# Designing a minibinder against a PadR protein

The target is the transcription regulator PadR N-terminal domain-containing protein from Chloroflexota.

Target sequence: MAWLAAGGPSYMNPFVGLVLSKGGGLLPLYVLHLLWRKPRFGNDIMRELEQRSNGTWASNPGAIYPLLRLLERNGLLRGEWEDADRRTRRIYHLTEQGRQEYLQLKEMMKPGLEEALGVLRELYDELYEKA

Starting binder: MRRRRRRFSEEEYEILRRLALWALIIFEYELEISSDDSEDSRIEIFENVIEVMKGQAERRFGSGADPDDIEEELIELVLDLLQ

Here is the predicted structure of the unmutated complex.
């Protein structure tokens, strides 16, 4: 209980907390990354997330499609039906704004991510040290 | 006490606007996937996201920027985006 009560201020910078949150603060950035590489159908995005996370990130429709809607509403991506009449599959593209925001956010987040990795490495070494 | 219009350079405002957009996206996503839709949960999520973005801005701006001014501006920008 003491660790839970003191875990925020003394042990975690806020970026590390966001990275460790169960909402996955980096997930939106990674979805943009997948689309930066090429346009994708929603099920392709879910498959990539499942494979990359080895099942750790939520990759079901109930988690991913709300994210895609949020990104589209904010102008970062655009979805189009493969067949407008049947509406069976929707392919997503980064917009020009989405490409710009992805590249800027990726570079802006890098130092914080490096710091978070360092904290995790120190914790792992302390908890599981060889000596 | 006294409020002034120019608390940040144009470059700093561009950084803050970008961080606010990211804050909005993360905030709304966390709300969408959260099983706890209480007001306390929403406030906690918002405060956590703002604290993260404040840290990013502080890293970029250095010691010359007042953290309270950064926080105030980020909140204002995110609330503007929420309308």

All structures and binding outcomes here are computed predictions, not laboratory measurements.

## Along the binder's helices

Problem: Does changing binder isoleucine 15 to valine, arginine 17 to lysine and serine 35 to proline undermine predicted binding?

Solution: No, it keeps pace. Position 15 still grazes target Met108, and the others make no lasting contact. The starting design remains the incumbent, the best so far.

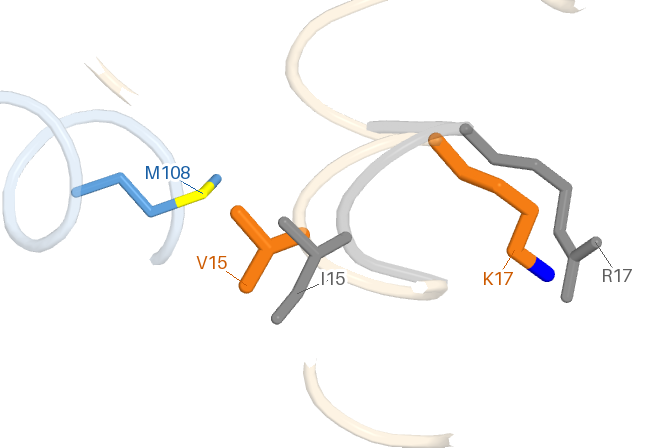
Isoleucine 15 to valine and arginine 17 to lysine, with target Met108 (old side chains gray, new orange, target blue). In every panel, a dashed line is a polar contact in that particular model; the text follows the consensus of the predictions, so the two can differ.

Problem: Do glutamate 28 to phenylalanine and glutamate 51 to glutamine tighten or loosen the modelled complex?

Solution: They loosen it. Binder position 28 loses its salt bridge to target Arg73 and most packing against Leu70, plausibly the cause. The binder shifts, losing its Tyr29 hydrogen bond, while position 51 still meets target Pro14.

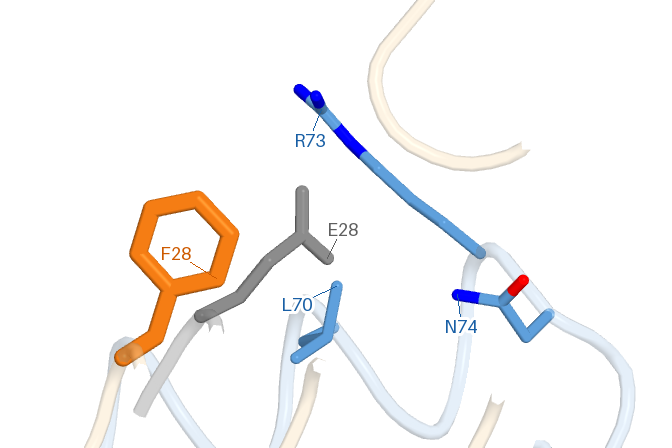
Glutamate 28 to phenylalanine, with target Leu70 and Arg73.

Problem: How do leucine 21 to isoleucine and isoleucine 33 to valine affect target recognition?

Solution: Predicted recognition suffers. Binder Leu21 normally rests against target Asn74 and Glu101. Branching nearer the backbone may fit poorly, but this candidate cannot be placed reliably, leaving the cause uncertain.

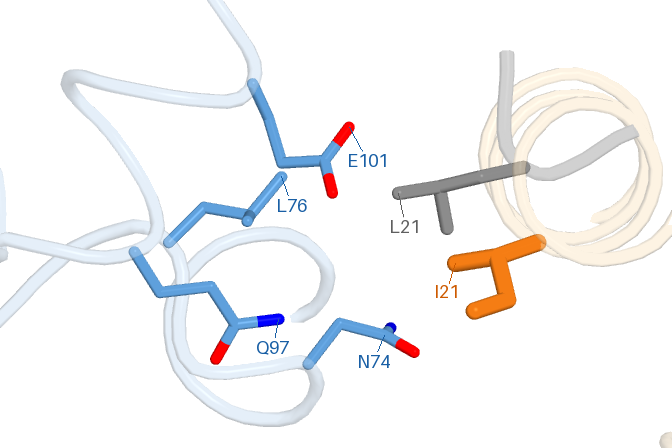
Leucine 21 to isoleucine, with target Asn74 and Glu101.

Problem: Could tryptophan 22 to phenylalanine and valine 52 to glycine weaken the interaction?

Solution: Unlikely; they are predicted to strengthen it, and both join the incumbent. The smaller ring keeps target Pro28 and Leu105 and adds Gly25, Leu29 and Met109, while binder Gly52 gives up packing around target Phe15. Less bulk may let the helices settle better, though neither substitution is tested alone.

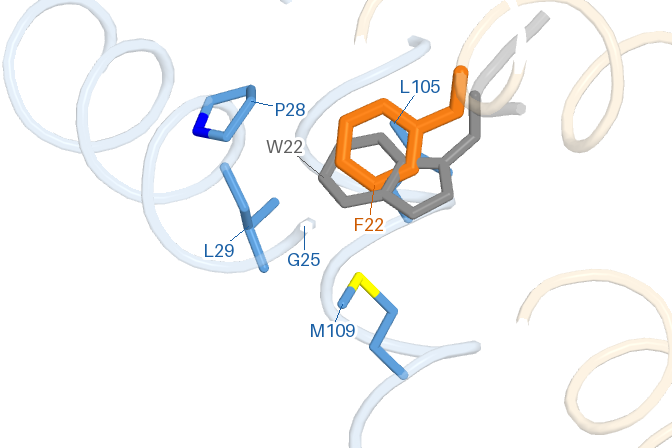
Tryptophan 22 to phenylalanine, with target Pro28, Leu105 and Met109.

Problem: Do leucine 24 to tyrosine and glutamate 28 to valine improve or worsen predicted binding?

Solution: Neither; they look neutral and are not kept. Binder Val28 retains target Leu70 but cannot form the Arg73 salt bridge. Binder Tyr24 hydrogen-bonds to that arginine, perhaps compensating.

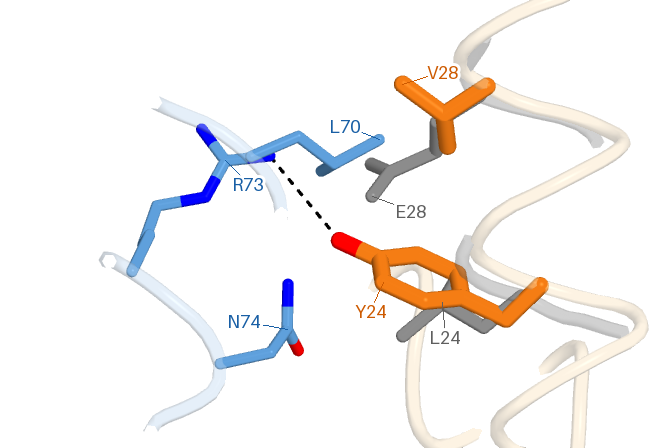
Leucine 24 to tyrosine and glutamate 28 to valine, with target Leu70 and Arg73.

## Around target Glu101 and Met108

Problem: Should a candidate with methionine 53 to phenylalanine and arginine 60 to asparagine bind worse than the incumbent?

Solution: No, it is expected to bind better, and becomes the incumbent. Unlike the arginine, binder Asn60 lies against target Met108 and hydrogen-bonds to its backbone, a natural role for a short amide. Binder Phe53 has no stable target contact but could contribute indirectly. Binder Phe22 shifts toward target Leu32, Leu76 and Glu101.

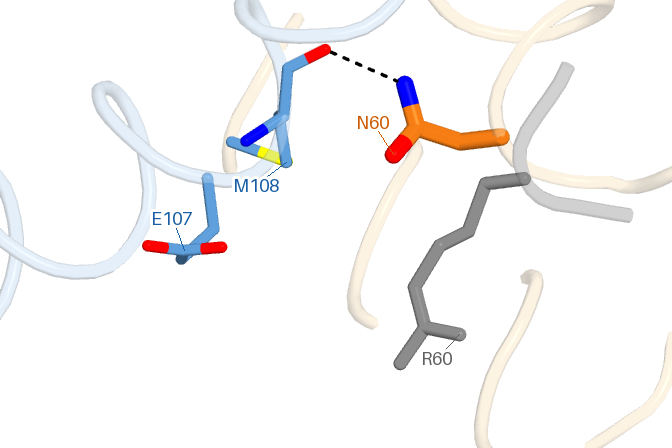
Arginine 60 to asparagine, with target Glu107 and Met108.

Problem: Do arginine 18 to tyrosine, asparagine 48 to leucine and arginine 59 to valine undermine the incumbent's predicted binding?

Solution: Yes, severely. Binder positions 18 and 59 still pack but lose their salt bridges to target Glu101 and Glu115, respectively, suggesting that packing cannot replace charge pairing. Binder Leu48 finds no steady partner.

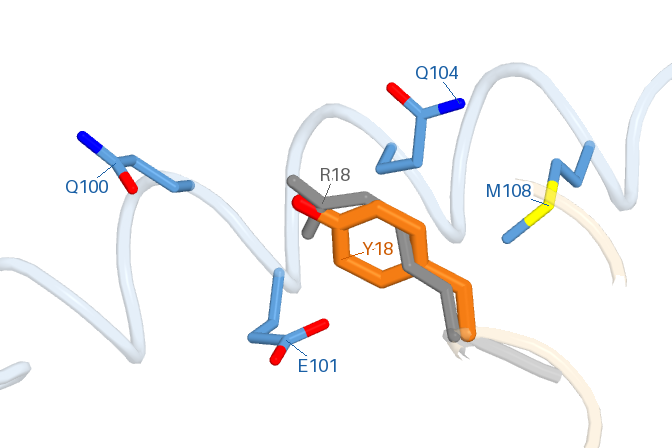
Arginine 18 to tyrosine, with target Glu101, Gln104 and Met108.

Problem: Do arginine 18 to lysine and leucine 24 to isoleucine tighten or loosen the modelled complex?

Solution: They loosen it greatly. Yet lysine keeps the salt bridge to target Glu101 and adds a hydrogen bond to Gln104, while position 24 loses only a glancing touch on target Asn74. The contacts do not explain this drop.

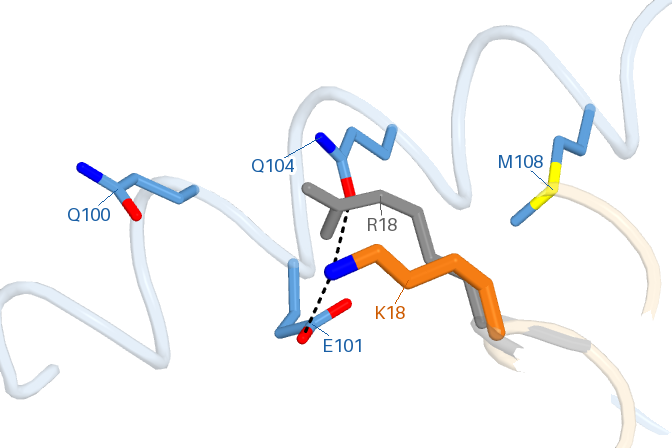
Arginine 18 to lysine, with target Glu101 and Gln104.

Problem: What do leucine 21 to tyrosine and glutamate 51 to glutamine do to recognition?

Solution: Predicted recognition suffers badly. Binder Tyr21 hydrogen-bonds to the backbone of target Asn74, but binder Ile25 loses target Leu71, so the larger ring may disturb neighbouring packing. Position 51 has no lasting contact either way.

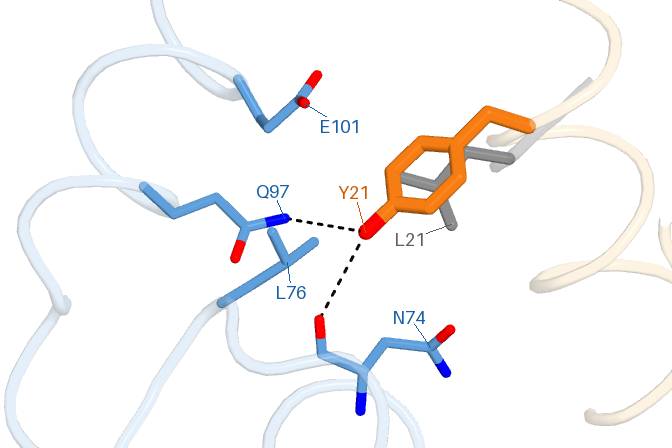
Leucine 21 to tyrosine, with target Asn74 and Glu101.

## The face of the binder's first helix

Problem: Could leucine 19 to glutamine and tyrosine 29 to leucine weaken the interaction?

Solution: Unlikely; it is predicted to stay similar, and the incumbent stands. Binder Leu29 loses the hydrogen bond to the backbone of target Ala63, but new packing against target Tyr11 and Leu70 may offset that. Binder Gln19 still meets target Met108.

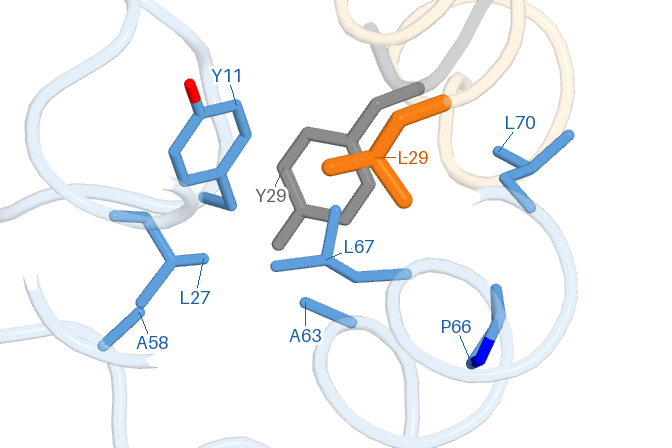
Tyrosine 29 to leucine, with target Tyr11, Ala63 and Leu70.

Problem: Do arginine 18 to phenylalanine, leucine 21 to alanine and glutamate 30 to proline improve or worsen predicted binding?

Solution: They worsen it sharply, and no trustworthy arrangement emerges. Lost charge pairing with target Glu101, reduced packing against Asn74 and a proline in the binder's helix could each contribute.

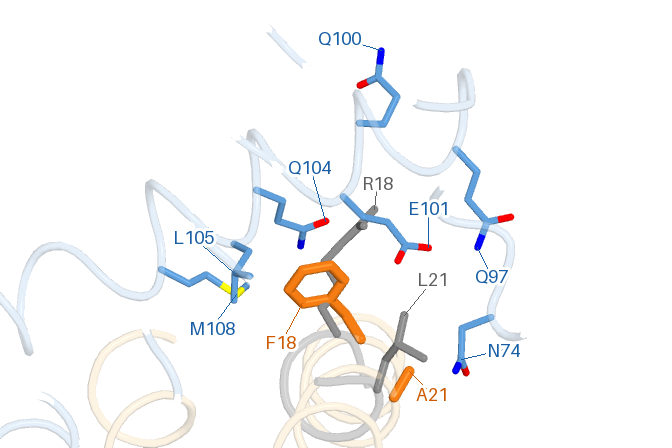
Arginine 18 to phenylalanine and leucine 21 to alanine, with target Asn74 and Glu101.

Problem: Should a candidate with phenylalanine 22 to glutamine and asparagine 60 to histidine bind worse than the incumbent?

Solution: Yes, it is predicted to bind far worse, and its placement is uncertain. Polar glutamine probably suits target Leu32, Leu76 and Leu105 poorly, and histidine may miss the backbone hydrogen bond to target Met108.

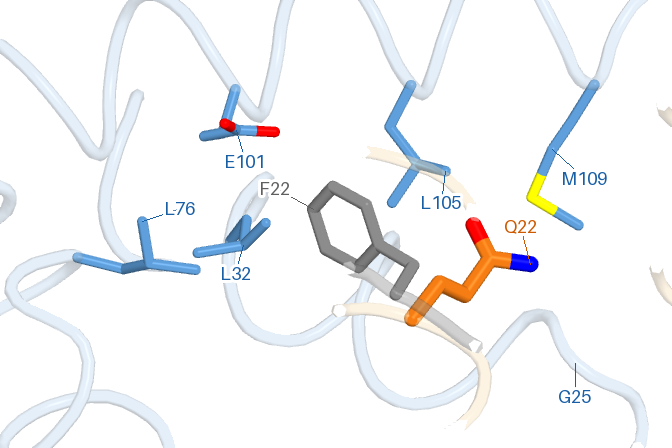
Phenylalanine 22 to glutamine, with target Leu32, Leu76 and Leu105.

Problem: Do isoleucine 26 to tyrosine and glutamate 28 to aspartate undermine predicted binding?

Solution: Yes, greatly. Binder Asp28 loses the salt bridge to target Arg73, probably through shorter reach. Binder Tyr26 gains a hydrogen bond to the backbone of target Gly25, though its bulk could also carry a cost.

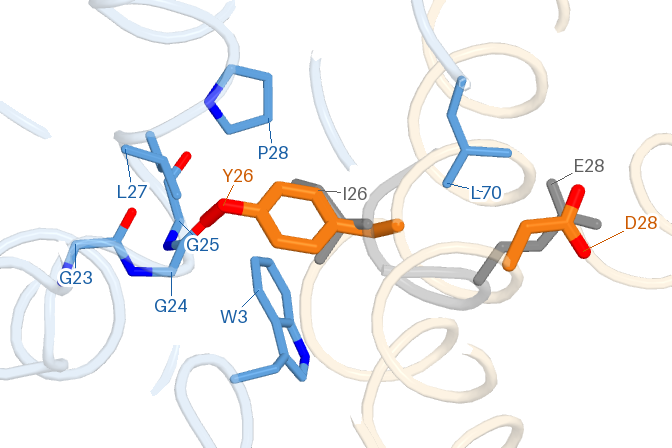
Isoleucine 26 to tyrosine and glutamate 28 to aspartate, with target Gly25, Pro28 and Leu70.

## Across target Asn74, Met109 and Glu115

Problem: Do leucine 21 to glycine and glutamine 56 to valine tighten or loosen the modelled complex?

Solution: They loosen it. Binder Val56 keeps target Met109 and adds Phe15 and Met108, but glycine abandons target Asn74 and Glu101. That loss, with glycine's tendency to destabilise helices, probably outweighs the new packing.

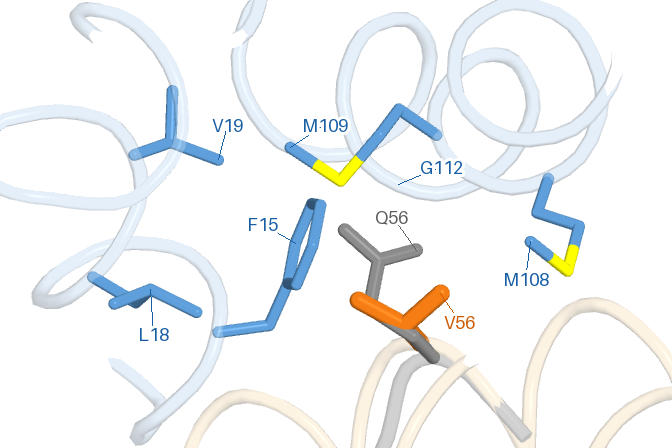
Glutamine 56 to valine, with target Phe15, Met108 and Met109.

Problem: How does recognition respond to isoleucine 15 to valine, leucine 21 to proline and isoleucine 25 to threonine?

Solution: Predicted recognition suffers heavily, with no dependable complex to inspect. Proline may distort the binder's helix, and threonine offers less hydrophobic surface to target Leu71.

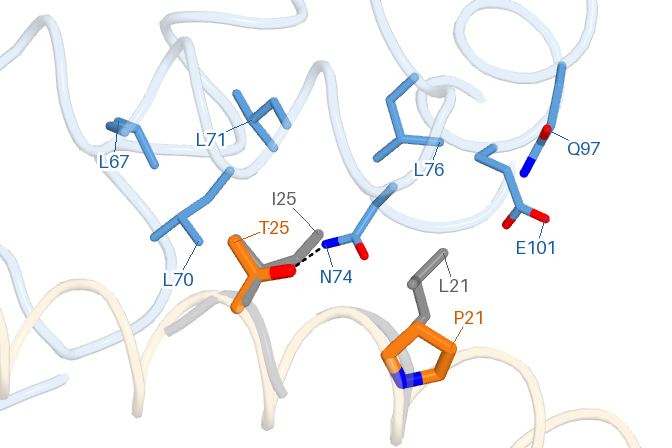
Leucine 21 to proline and isoleucine 25 to threonine, with target Leu71 and Asn74.

Problem: Could arginine 18 to tyrosine and arginine 59 to phenylalanine weaken the interaction?

Solution: Yes, a large weakening is predicted. Both rings lie against the target, but the salt bridges to its Glu101 and Glu115 disappear. Charge again seems important, although the two losses cannot be separated.

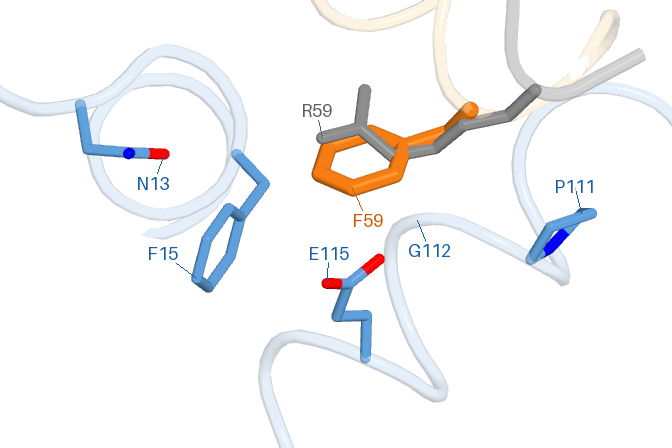
Arginine 59 to phenylalanine, with target Phe15, Gly112 and Glu115.

Problem: Do isoleucine 26 to glutamine, glutamate 47 to lysine and glutamine 56 to valine improve or worsen predicted binding?

Solution: They improve it, and all join the incumbent. Binder Gln26 trades packing for a hydrogen bond to the backbone of target Gly23, in a loop. Binder Val56 offers a nonpolar surface to target Met108 and Met109, this time with binder Leu21 intact. Either could help; binder Lys47 makes no lasting contact.

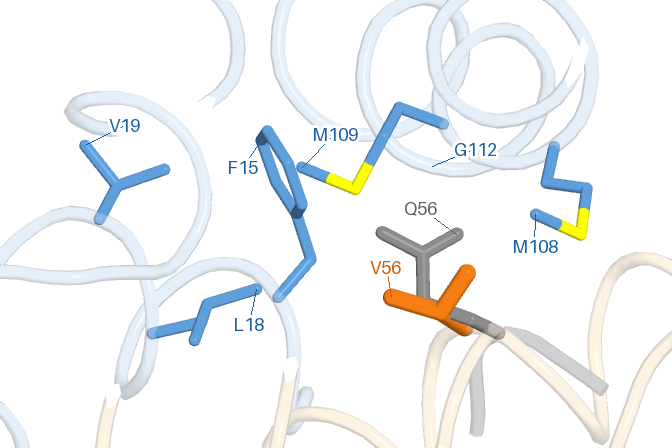
Glutamine 56 to valine, with target Met108 and Met109.

Problem: Should a candidate with isoleucine 15 to glycine, phenylalanine 22 to proline and tyrosine 29 to leucine bind worse than the incumbent?

Solution: Yes, worse binding is expected. Binder Pro22 retains only target Leu105, binder Gly15 scarcely reaches target Met108, and binder Arg18 loses its salt bridge. Since leucine at 29 appears in an earlier neutral candidate, the helix-weakening proline and glycine are likelier causes.

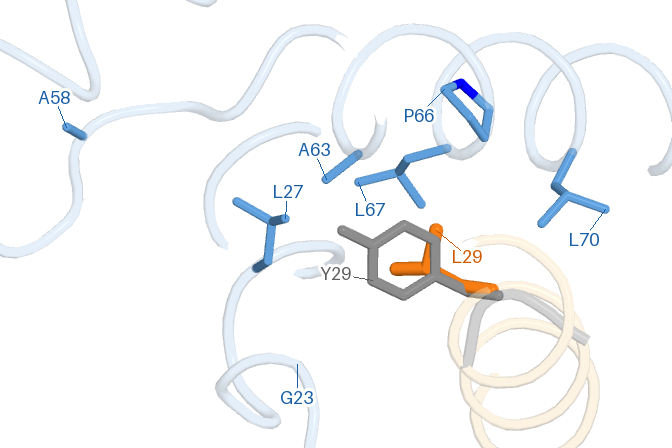
Tyrosine 29 to leucine, with target Ala63, Leu67 and Leu70.

Problem: Do leucine 21 to asparagine and arginine 59 to phenylalanine undermine predicted binding?

Solution: Yes, they do. Binder Asn21 lets go of target Asn74 and Glu101. Binder Phe59 packs broadly but forfeits the hydrogen bond to target Asn13 and the Glu115 salt bridge. Either substitution could be responsible.

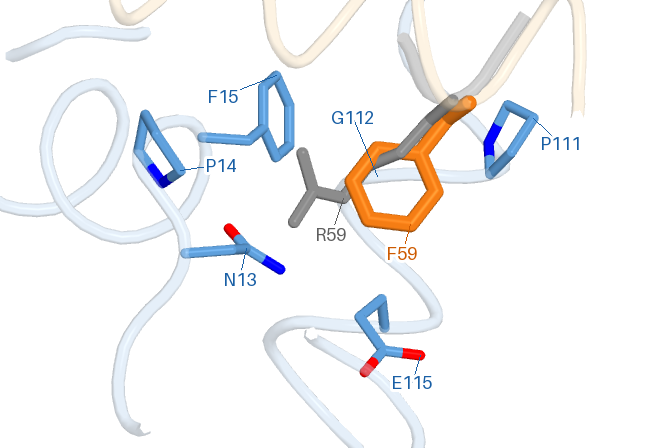
Arginine 59 to phenylalanine, with target Asn13 and Glu115.

## The whole interface

The best design is the last incumbent, predicted to bind far better than the start, with a confidently modelled interface. It carries tryptophan 22 to phenylalanine, isoleucine 26 to glutamine, glutamate 47 to lysine, valine 52 to glycine, methionine 53 to phenylalanine, glutamine 56 to valine and arginine 60 to asparagine.

Final binder: MRRRRRRFSEEEYEILRRLALFALIQFEYELEISSDDSEDSRIEIFKNVIEGFKGVAERNFGSGADPDDIEEELIELVLDLLQ

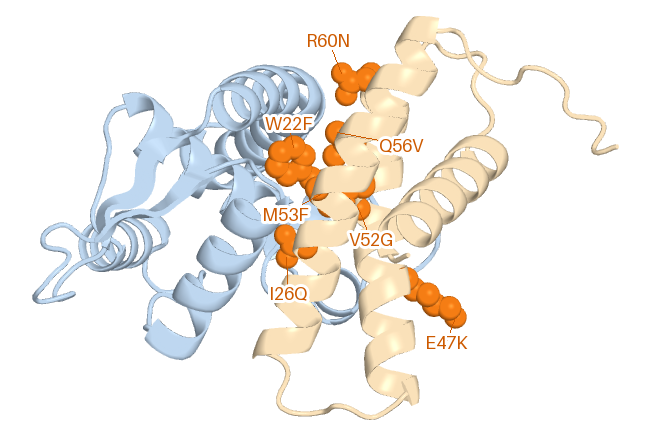
The final complex, with target pale blue, binder pale orange and substituted side chains as orange spheres.

The predictions favor a hydrophobic centre on the binder: Leu21 and Ile25 beside target Asn74, Phe22 among target Leu32, Leu76 and Leu105, and Ile15, Leu19 and Val56 against target Met108. Position 29 appears to accept tyrosine or leucine against target Pro66 and Leu67.

Around that centre, they favor long, charged side chains, with binder Arg18, Glu28, Glu32 and Arg59 pairing with target Glu101, Arg73, Arg69 and Glu115, respectively, though position 32 is never varied. Binder amides Gln26 and Asn60 suit the target backbone at Gly23 and Met108.

They disfavor candidates that replace binder Arg18 or Leu21, even conservatively, make position 22 polar, put proline in the first helix or leave target Arg73 without a partner. Because every candidate combines substitutions, these preferences remain inferences.